# Mutating a nanobody against the toxin CcdB

CcdB is a bacterial toxin from a family known for poisoning DNA gyrase. The target here came from Burkholderiales genera incertae sedis, and the binder was a 118-residue nanobody.

Target sequence: MARYDVYANPSVRERPHTPFLLDVQNDFIDAIGSRVVIPLRSAADFGPPALRLNPVIEVDGLEYVLDTAALGAIVRSELRQPLANLRIHQPLIAEALDALFGAY

Starting nanobody: QVQLQESGGGLVQAGGSLRLSCAASGTIFSRRTMGWYRQAPGKEREFVATIDSHGYANYADSVKGRFTISRDNAKNTVYLQMNSLKPEDTAVYYCAVIDFRDDFKEYWGQGTQVTVSS

Backbone model:
């Protein structure tokens, strides 16, 4: 598991609204039993996205909204194999995190 | 509809190599994440490797450094190169596609047997 890995949401009930979780945890922090994740939301279920905070991100040809303010931790054992990696979108994700926490 | 056909399995001595192929027919999914899974007798099916639409590969820890997944979109084919094979790699190997648009519906091939003798 690595930063920017995309996992299916382990809650099957939530998947129509929240199909994926995006790992945003620093790769050097790999000894703890949890990962910091951000939900990727179905665009139809998400309200008007804030331009910098909620970027639209493509996964396997479909678009999802990064719900950055819903950032949280998940136990490592809840995550299955990664389905994709969004490192190619790193500048967009970094901008969203800066919007959430305040730019340096 | 996606149809998947694995090939390349067989009997090999420990330390040997095999290359599995998975041909997709009926429908082309060049923008889809493809994967390999395996199931040994009496065990649950387990993840082996995935490759996303951009070519980013991920591996189970037990095969990392020994197995390589690749894809050839011109041939609609996914490969699994298996090196340094161990008896614990003995299993039926399945190719899979996960359709995120259809509630994560999984499409599986029929499987190909890999047997590693000591």
């Amino acid at each position: 598991m690595a930063r920017y890995d995309v996992y299916a949401n382990p809650s099957v009930r939530e998947r129509p609204h929240t199909p994926f979780l995006l790992d945003v945890q620093n790769d050097f922090i790999d000894a703890i039993g949890s990962r910091v994740v951000i939900p990727l939301r179905s665009a139809a279920d998400f309200g008007p996205p804030a331009l910098r905070l909620n970027p639209v991100i493509e996964v396997d040809g479909l678009e999802y909204v990064l719900d950055t303010a819903a950032l949280g931790a998940i136990v490592r054992s809840e995550l299955r194999q990664p389905l994709a990696n969004l490192r190619i979108h790193q500048p967009l994700i970094a901008e969203a995190l800066d919007a959430l926490f305040g730019a340096y | 509809q996606v149809q998947l056909q694995e090939s390349g399995g067989g009997l090999v001595q420990a330390g040997g190599s095999l290359r599995l192929s998975c041909a997709a027919s009926g429908t082309i999914f060049s923008r889809r994440t493809m994967g390999w899974y395996r199931q040994a007798p009496g065990k649950e099916r387990e993840f082996v490797a995935t490759i996303d639409s951009h070519g980013y590969a991920n591996y189970a820890d037990s095969v990392k450094g020994r197995f390589t997944i690749s894809r050839d979109n011109a041939k609609n084919t996914v490969y699994l190169q298996m090196n340094s094979l161990k008896p614990e790699d003995t299993a039926v190997y399945y190719c899979a596609v996960i359709d995120f648009r259809d509630d994560f519906k999984e499409y599986w091939g029929q499987g190909t047997q890999v047997t590693v003798s000591s």

The site on the target combined strand residues such as Phe20, Glu58 and Leu83, loop residues such as Pro19 and Asp60, and Arg15 on a helix. Numbering runs sequentially along each chain, without an antibody scheme.

Everything here is an in silico prediction, with structures and binding outcomes computed by a model rather than measured. A script chose the mutations, and each mutant was compared with the reference, the best design up to that point. The first reference was the starting nanobody, which the model could not place on the target with confidence.

## The nanobody's binding loops

The first mutant changed Phe100 to Val in CDR3, and predicted binding was reduced. Neither version had a reliable position on the target, so contacts could not explain the difference.

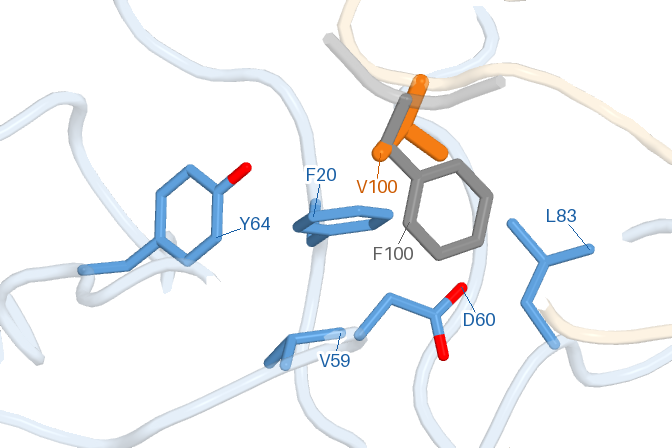
Phe100 to Val near the target's Phe20, Asp60 and Leu83, with the old side chain gray, the new one orange and target residues blue. Only one of the repeated predictions is pictured each time, with dashes for its possible hydrogen bonds; a bond that most other predictions lack is treated as absent in the text.

With Asp52 to Asn in CDR2, computed binding went down. The mutation removed a negative charge while keeping the shape, but the complex remained too uncertain to interpret.

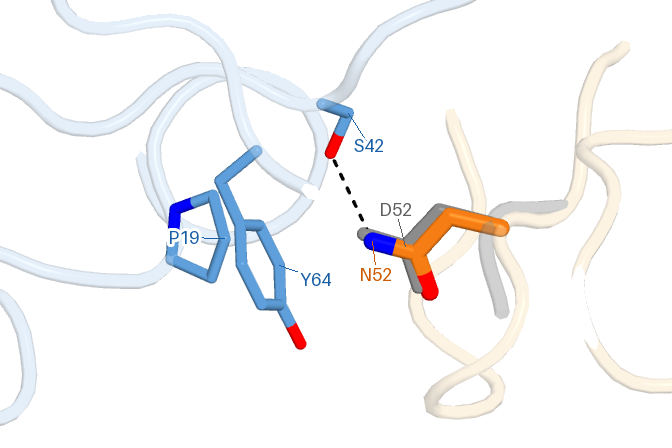
Asp52 to Asn, with the old binder laid onto the new pose, near the target's Pro19, Ser42 and Tyr64.

Phe104 to Ile in CDR3 was computed to be unfavorable. An aromatic ring gave way to a smaller, branched side chain, again without a dependable structure to show why that mattered.

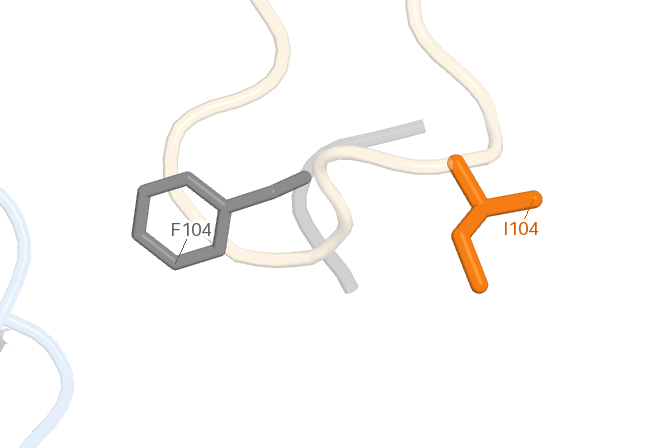
Phe104 to Ile, with the old binder laid onto the new pose and no target residue close enough to draw.

## CDR1 and the target's Asp60 loop

Arg31 to Lys in CDR1 improved predicted binding and became the reference. The nanobody now had a credible pose, in which Lys31 just grazed the target's Asp60 and Gly61. Both side chains are positive, and such light contact did not account for the gain.

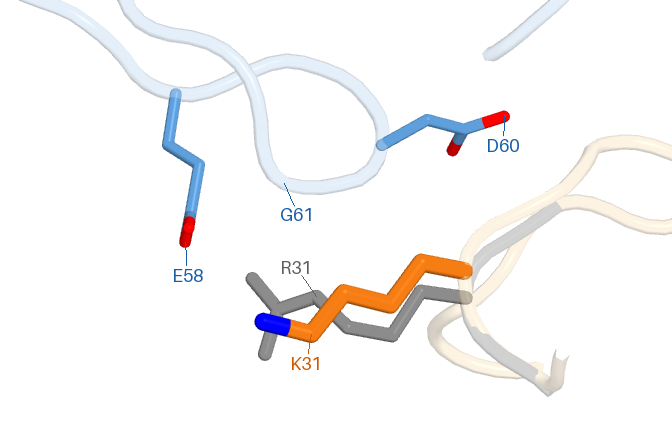
Arg31 to Lys beside the target's Glu58, Asp60 and Gly61.

Computed binding went up with Thr33 to Ile, also in CDR1, and the mutation was kept. Threonine had hydrogen-bonded to the target's Asp60 and the backbone of Leu83, and rested against Leu83. Isoleucine retained only the bond from its own backbone to Asp60, but packed against both residues.

The binder's Lys31 also settled against the target's Gly61, forming a backbone hydrogen bond there and a salt bridge to Glu58. This seating of CDR1 probably outweighed the losses, which included contacts from the binder's Thr50 to Pro82, Phe100 to Val59 and Phe104 to Leu83.

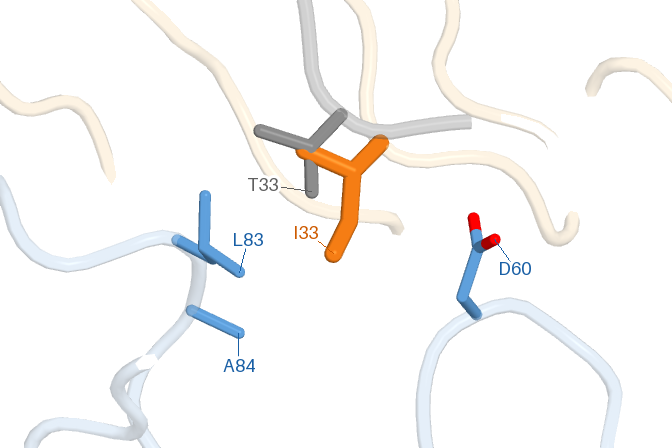
Thr33 to Ile beside the target's Asp60, Leu83 and Ala84.

## CDR3 and the patch around Phe20

Phe100 to Val and Asp103 to Asn, together in CDR3, were computed to be favorable, and both were carried forward. Phe100 had lain against the target's Phe20, Asp60 and Leu83, whereas valine sat on Pro19 and Phe20. Asp103 had lacked a steady partner, but asparagine hydrogen-bonded to the target's Arg15. The binder's Phe104 also regained Leu83.

The loop may have fitted more closely, though neither mutation could be credited separately. Valine alone had been unfavorable in the starting design.

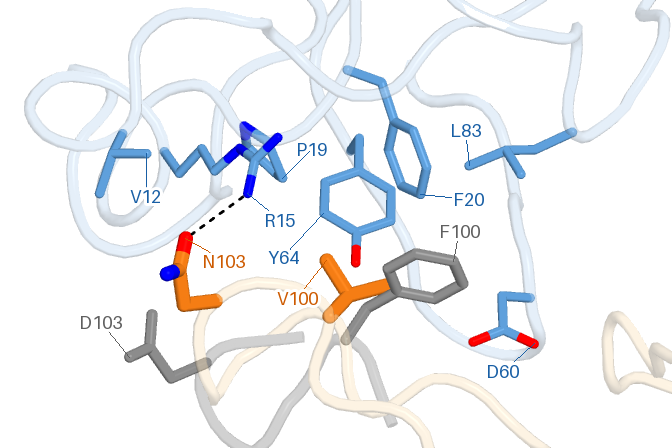
Phe100 to Val and Asp103 to Asn near the target's Arg15, Pro19, Phe20 and Leu83.

Phe104 to Leu sharply reduced predicted binding. The phenylalanine ring had spanned the target's Ala8, Arg15, Pro19, Phe20 and Leu83, and with leucine the model lost confidence in the pose. Being hydrophobic was apparently not enough for this broad patch.

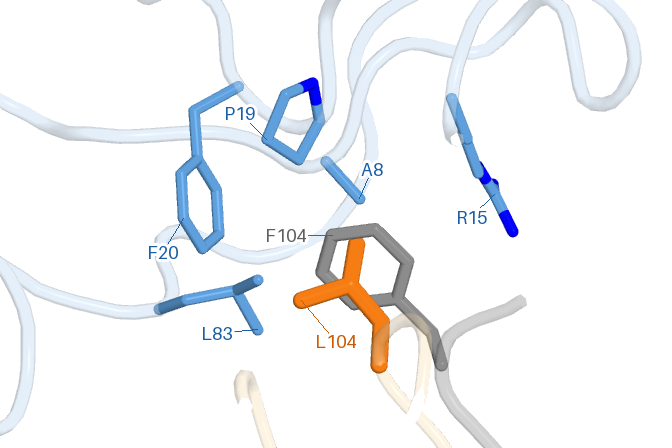
Phe104 to Leu among the target's Ala8, Arg15, Pro19, Phe20 and Leu83.

For Ile98 to Tyr with Asn103 to Lys, both in CDR3, computed binding went far down, and no reliable pose remained. Ile98 had only brushed the target's Asp60 and Leu83, while Asn103 had bonded to Arg15. A rigid ring might have crowded the interface, or lysine might have repelled the arginine, but the pair did not separate these possibilities.

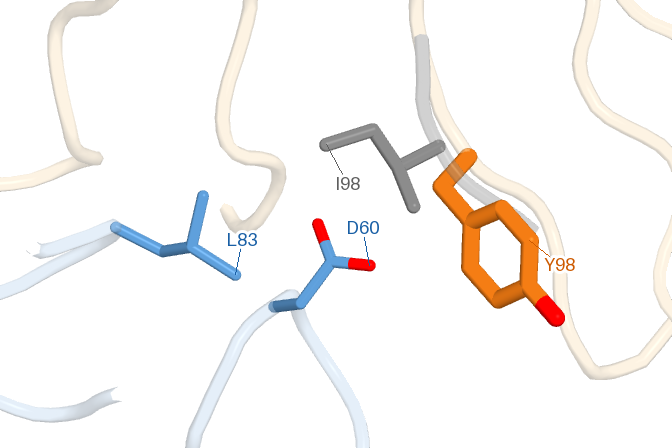
Ile98 to Tyr, laid onto the earlier design's pose, beside the target's Asp60 and Leu83.

Predicted binding was reduced by Phe104 to Tyr. The ring held on to the target's Ala8 and Arg15 but left Pro19, Phe20 and Leu83, perhaps because its hydroxyl suited that nonpolar surface poorly. New packing by the binder's Tyr56 on Ala84, Val100 on Ala8 and Arg101 on Pro19 did not compensate.

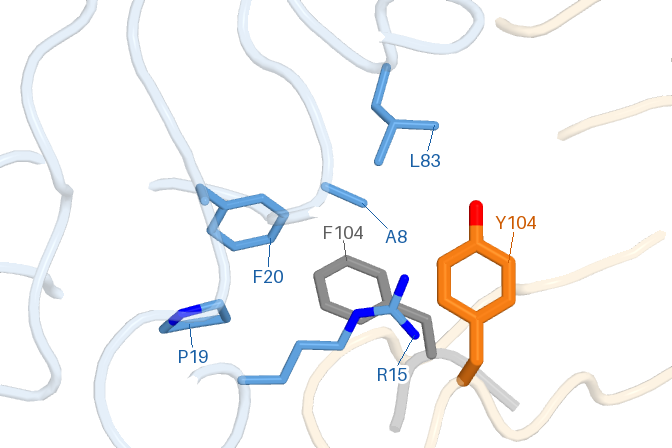
Phe104 to Tyr among the target's Ala8, Arg15, Pro19, Phe20 and Leu83.

## CDR2 and CDR3 across the target's strands

Asp52 to Asn in CDR2, paired with Arg101 to Ala in CDR3, was computed to be strongly unfavorable. Asp52 had touched the target's Ala84 and hydrogen-bonded to the backbone of Asn85, while Arg101 had leaned on Leu62. The mutant could not be placed reliably. A weaker hydrogen bond or the loss of arginine's long chain could each have contributed.

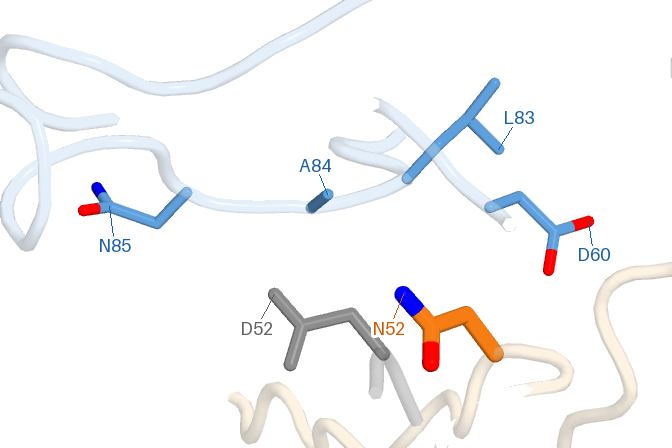
Asp52 to Asn near the target's Asp60, Leu83, Ala84 and Asn85.

Val100 to Leu in CDR3 sent computed binding steeply down. Valine's fit against the target's Pro19 and Phe20 gave way to an uncertain complex. Shape may have mattered more than size, since the larger phenylalanine had been accommodated in an earlier reference.

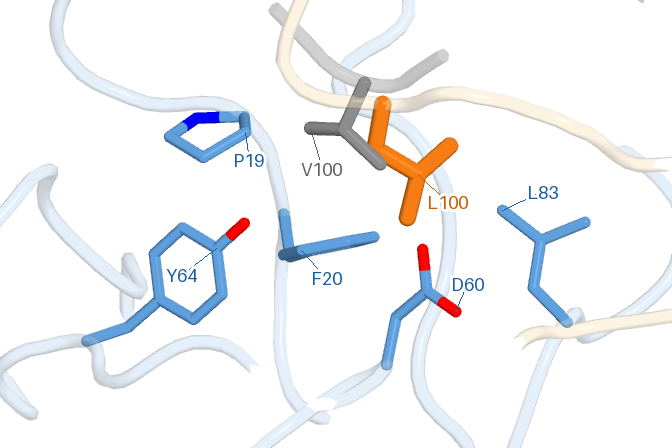
Val100 to Leu near the target's Pro19, Phe20 and Tyr64.

Phe104 to Ile, tried on the current reference, reduced predicted binding. Isoleucine made no lasting contact with the patch the ring had covered, and the neighboring Asn103 lost its bond to the target's Arg15. The binder's Tyr56 picked up Ala84 and its Val100 picked up Ala8, but a flat, nonpolar ring still seemed the best match for position 104.

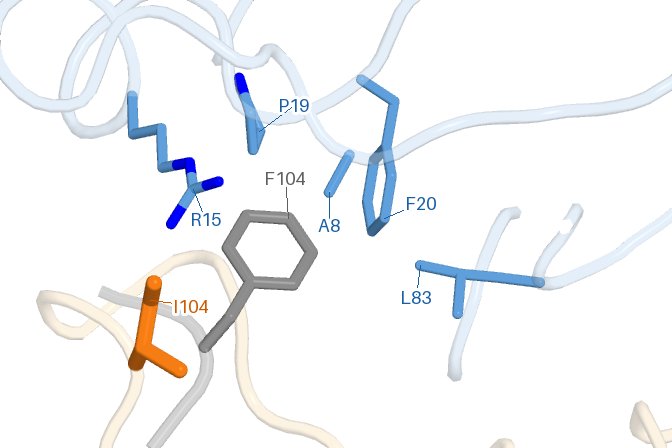
Phe104 to Ile among the target's Ala8, Arg15, Pro19, Phe20 and Leu83.

With Tyr56 to Leu in CDR2, predicted binding was greatly reduced and the pose became unreliable. Tyrosine had hydrogen-bonded to the target's Asp5 and lain against Asn85. Leucine has neither the hydroxyl nor the ring, so it probably could not serve this polar edge.

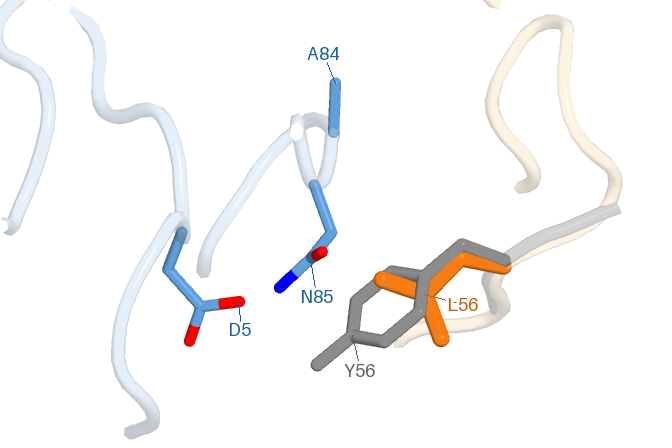
Tyr56 to Leu, laid onto the earlier design's pose, near the target's Asp5, Ala84 and Asn85.

## Around the target's Leu83 and its neighbors

Ile98 to Met in CDR3 was computed to be favorable, making it the reference. Where isoleucine had skimmed the target's Asp60 and Leu83, methionine packed against Phe20 and Leu83. Its longer, flexible chain likely reached nonpolar surface without a ring's bulk. The binder's Tyr56 also gained contact with Ala84.

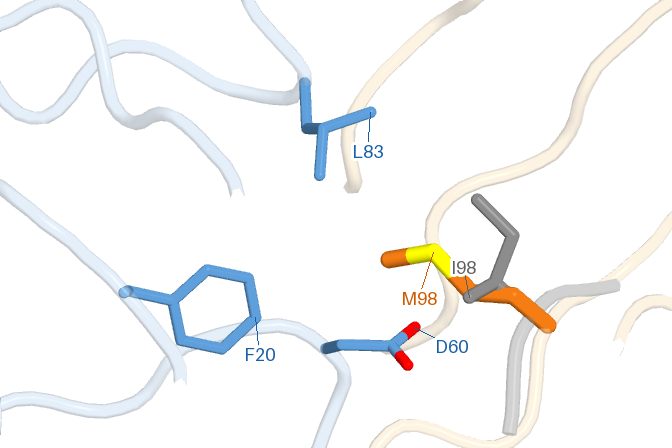
Ile98 to Met beside the target's Phe20, Asp60 and Leu83.

Combining Arg32 to Tyr in CDR1 with Val100 to Ile in CDR3 lowered computed binding substantially, leaving no trustworthy pose. Arg32 had packed and formed a salt bridge with the target's Asp60, a charge pairing tyrosine cannot make. Isoleucine also added bulk where valine had met Pro19 and Phe20, so either mutation could have been responsible.

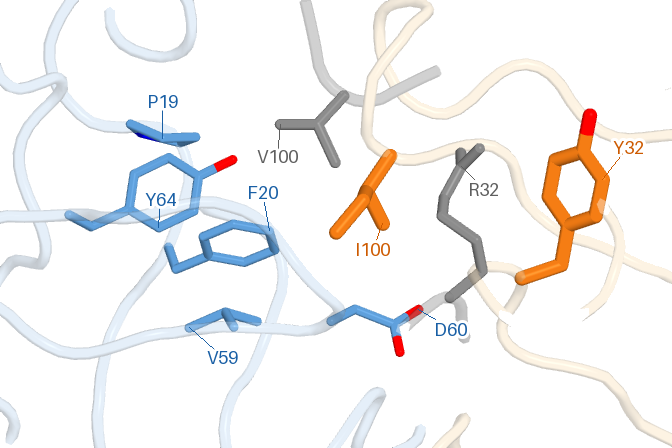
Val100 to Ile and Arg32 to Tyr near the target's Pro19, Phe20, Val59 and Asp60.

Asn103 to Met in CDR3 greatly reduced predicted binding, and the nanobody's placement became doubtful. Asparagine's amide had hydrogen-bonded to the target's Arg15, a role that largely nonpolar methionine was presumably unable to fill.

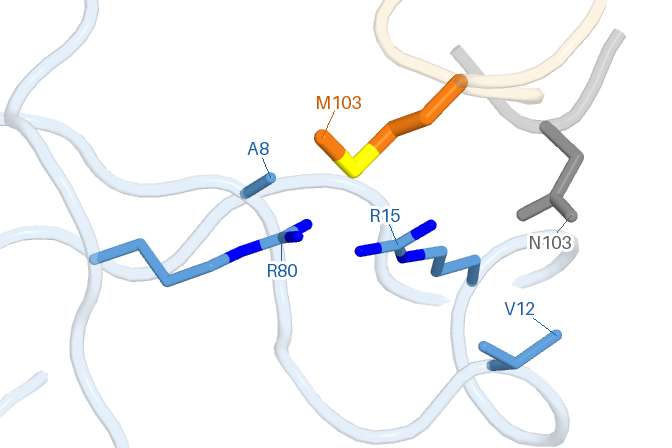
Asn103 to Met, laid onto the earlier design's pose, near the target's Ala8, Val12, Arg15 and Arg80.

Ile33 to Asn and Met34 to Tyr, both in CDR1, were computed to be highly unfavorable, with no dependable complex. Asparagine put a polar group where isoleucine had packed on the target's Asp60 and Leu83. Met34 had no steady target contact, but this position usually faces the nanobody's core, which tyrosine might have disturbed. Their effects could not be separated.

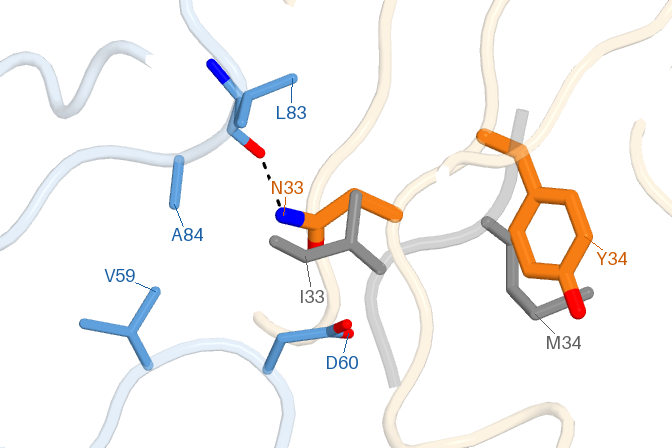
Ile33 to Asn and Met34 to Tyr near the target's Val59, Asp60, Leu83 and Ala84.

Computed binding went up with Thr50 to Ile in CDR2, and this mutant became the reference. Threonine had been only marginally in touch with the target's Pro82 and Leu83, while isoleucine packed against Leu83. As at position 33, exchanging a hydroxyl for more hydrocarbon appeared to suit that leucine.

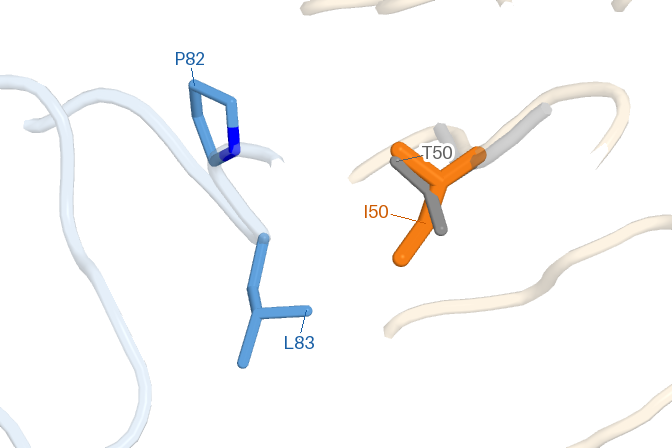
Thr50 to Ile beside the target's Pro82 and Leu83.

Val100 to Leu, repeated on this reference, again reduced predicted binding sharply. Valine had still rested on the target's Pro19 and Phe20, and leucine left the pose unresolved. The added packing at binder positions 50 and 98 did not make it tolerable.

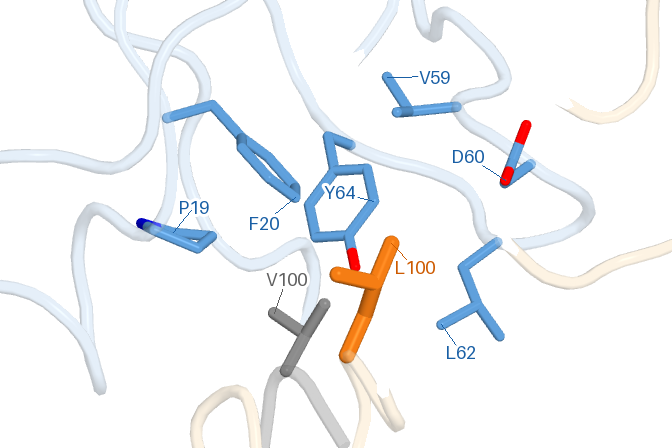
Val100 to Leu near the target's Pro19, Phe20, Leu62 and Tyr64.

## The interface as a whole

The best design carried Arg31 to Lys, Thr33 to Ile, Thr50 to Ile, Ile98 to Met, Phe100 to Val and Asp103 to Asn. Its predicted binding was far better than that of the starting nanobody, and its interface was modelled with confidence.

Final nanobody: QVQLQESGGGLVQAGGSLRLSCAASGTIFSKRIMGWYRQAPGKEREFVAIIDSHGYANYADSVKGRFTISRDNAKNTVYLQMNSLKPEDTAVYYCAVMDVRDNFKEYWGQGTQVTVSS

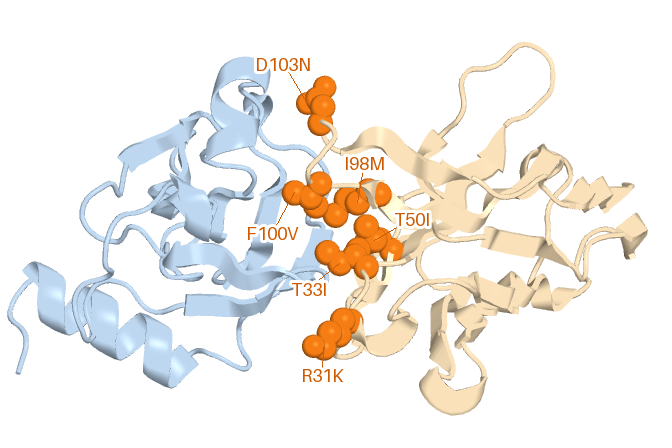
The final complex, with the target pale blue, the binder pale orange and side chains that differ from the start as orange spheres.

The predictions favored a nonpolar center over the target's Pro19, Phe20 and Leu83. On the binder, that meant isoleucines at 33 and 50, flexible methionine at 98, compact valine at 100 (introduced along with Asn103) and, most clearly, phenylalanine at 104.

Around that center, they favored matched polar partners. The binder's Lys31 and Arg32 paired with the target's Glu58 and Asp60, while Asp52 bonded to the Asn85 backbone, Tyr56 to Asp5 and Asn103 to Arg15. The support for Arg32 and Asp52 was less direct, since neither was changed alone in a well-defined complex.

The predictions argued against leucine at binder positions 56 and 100, methionine at 103, and leucine, isoleucine or tyrosine at 104. Added hydrocarbon was favored where it reached the target's Leu83, provided the polar rim kept its partners.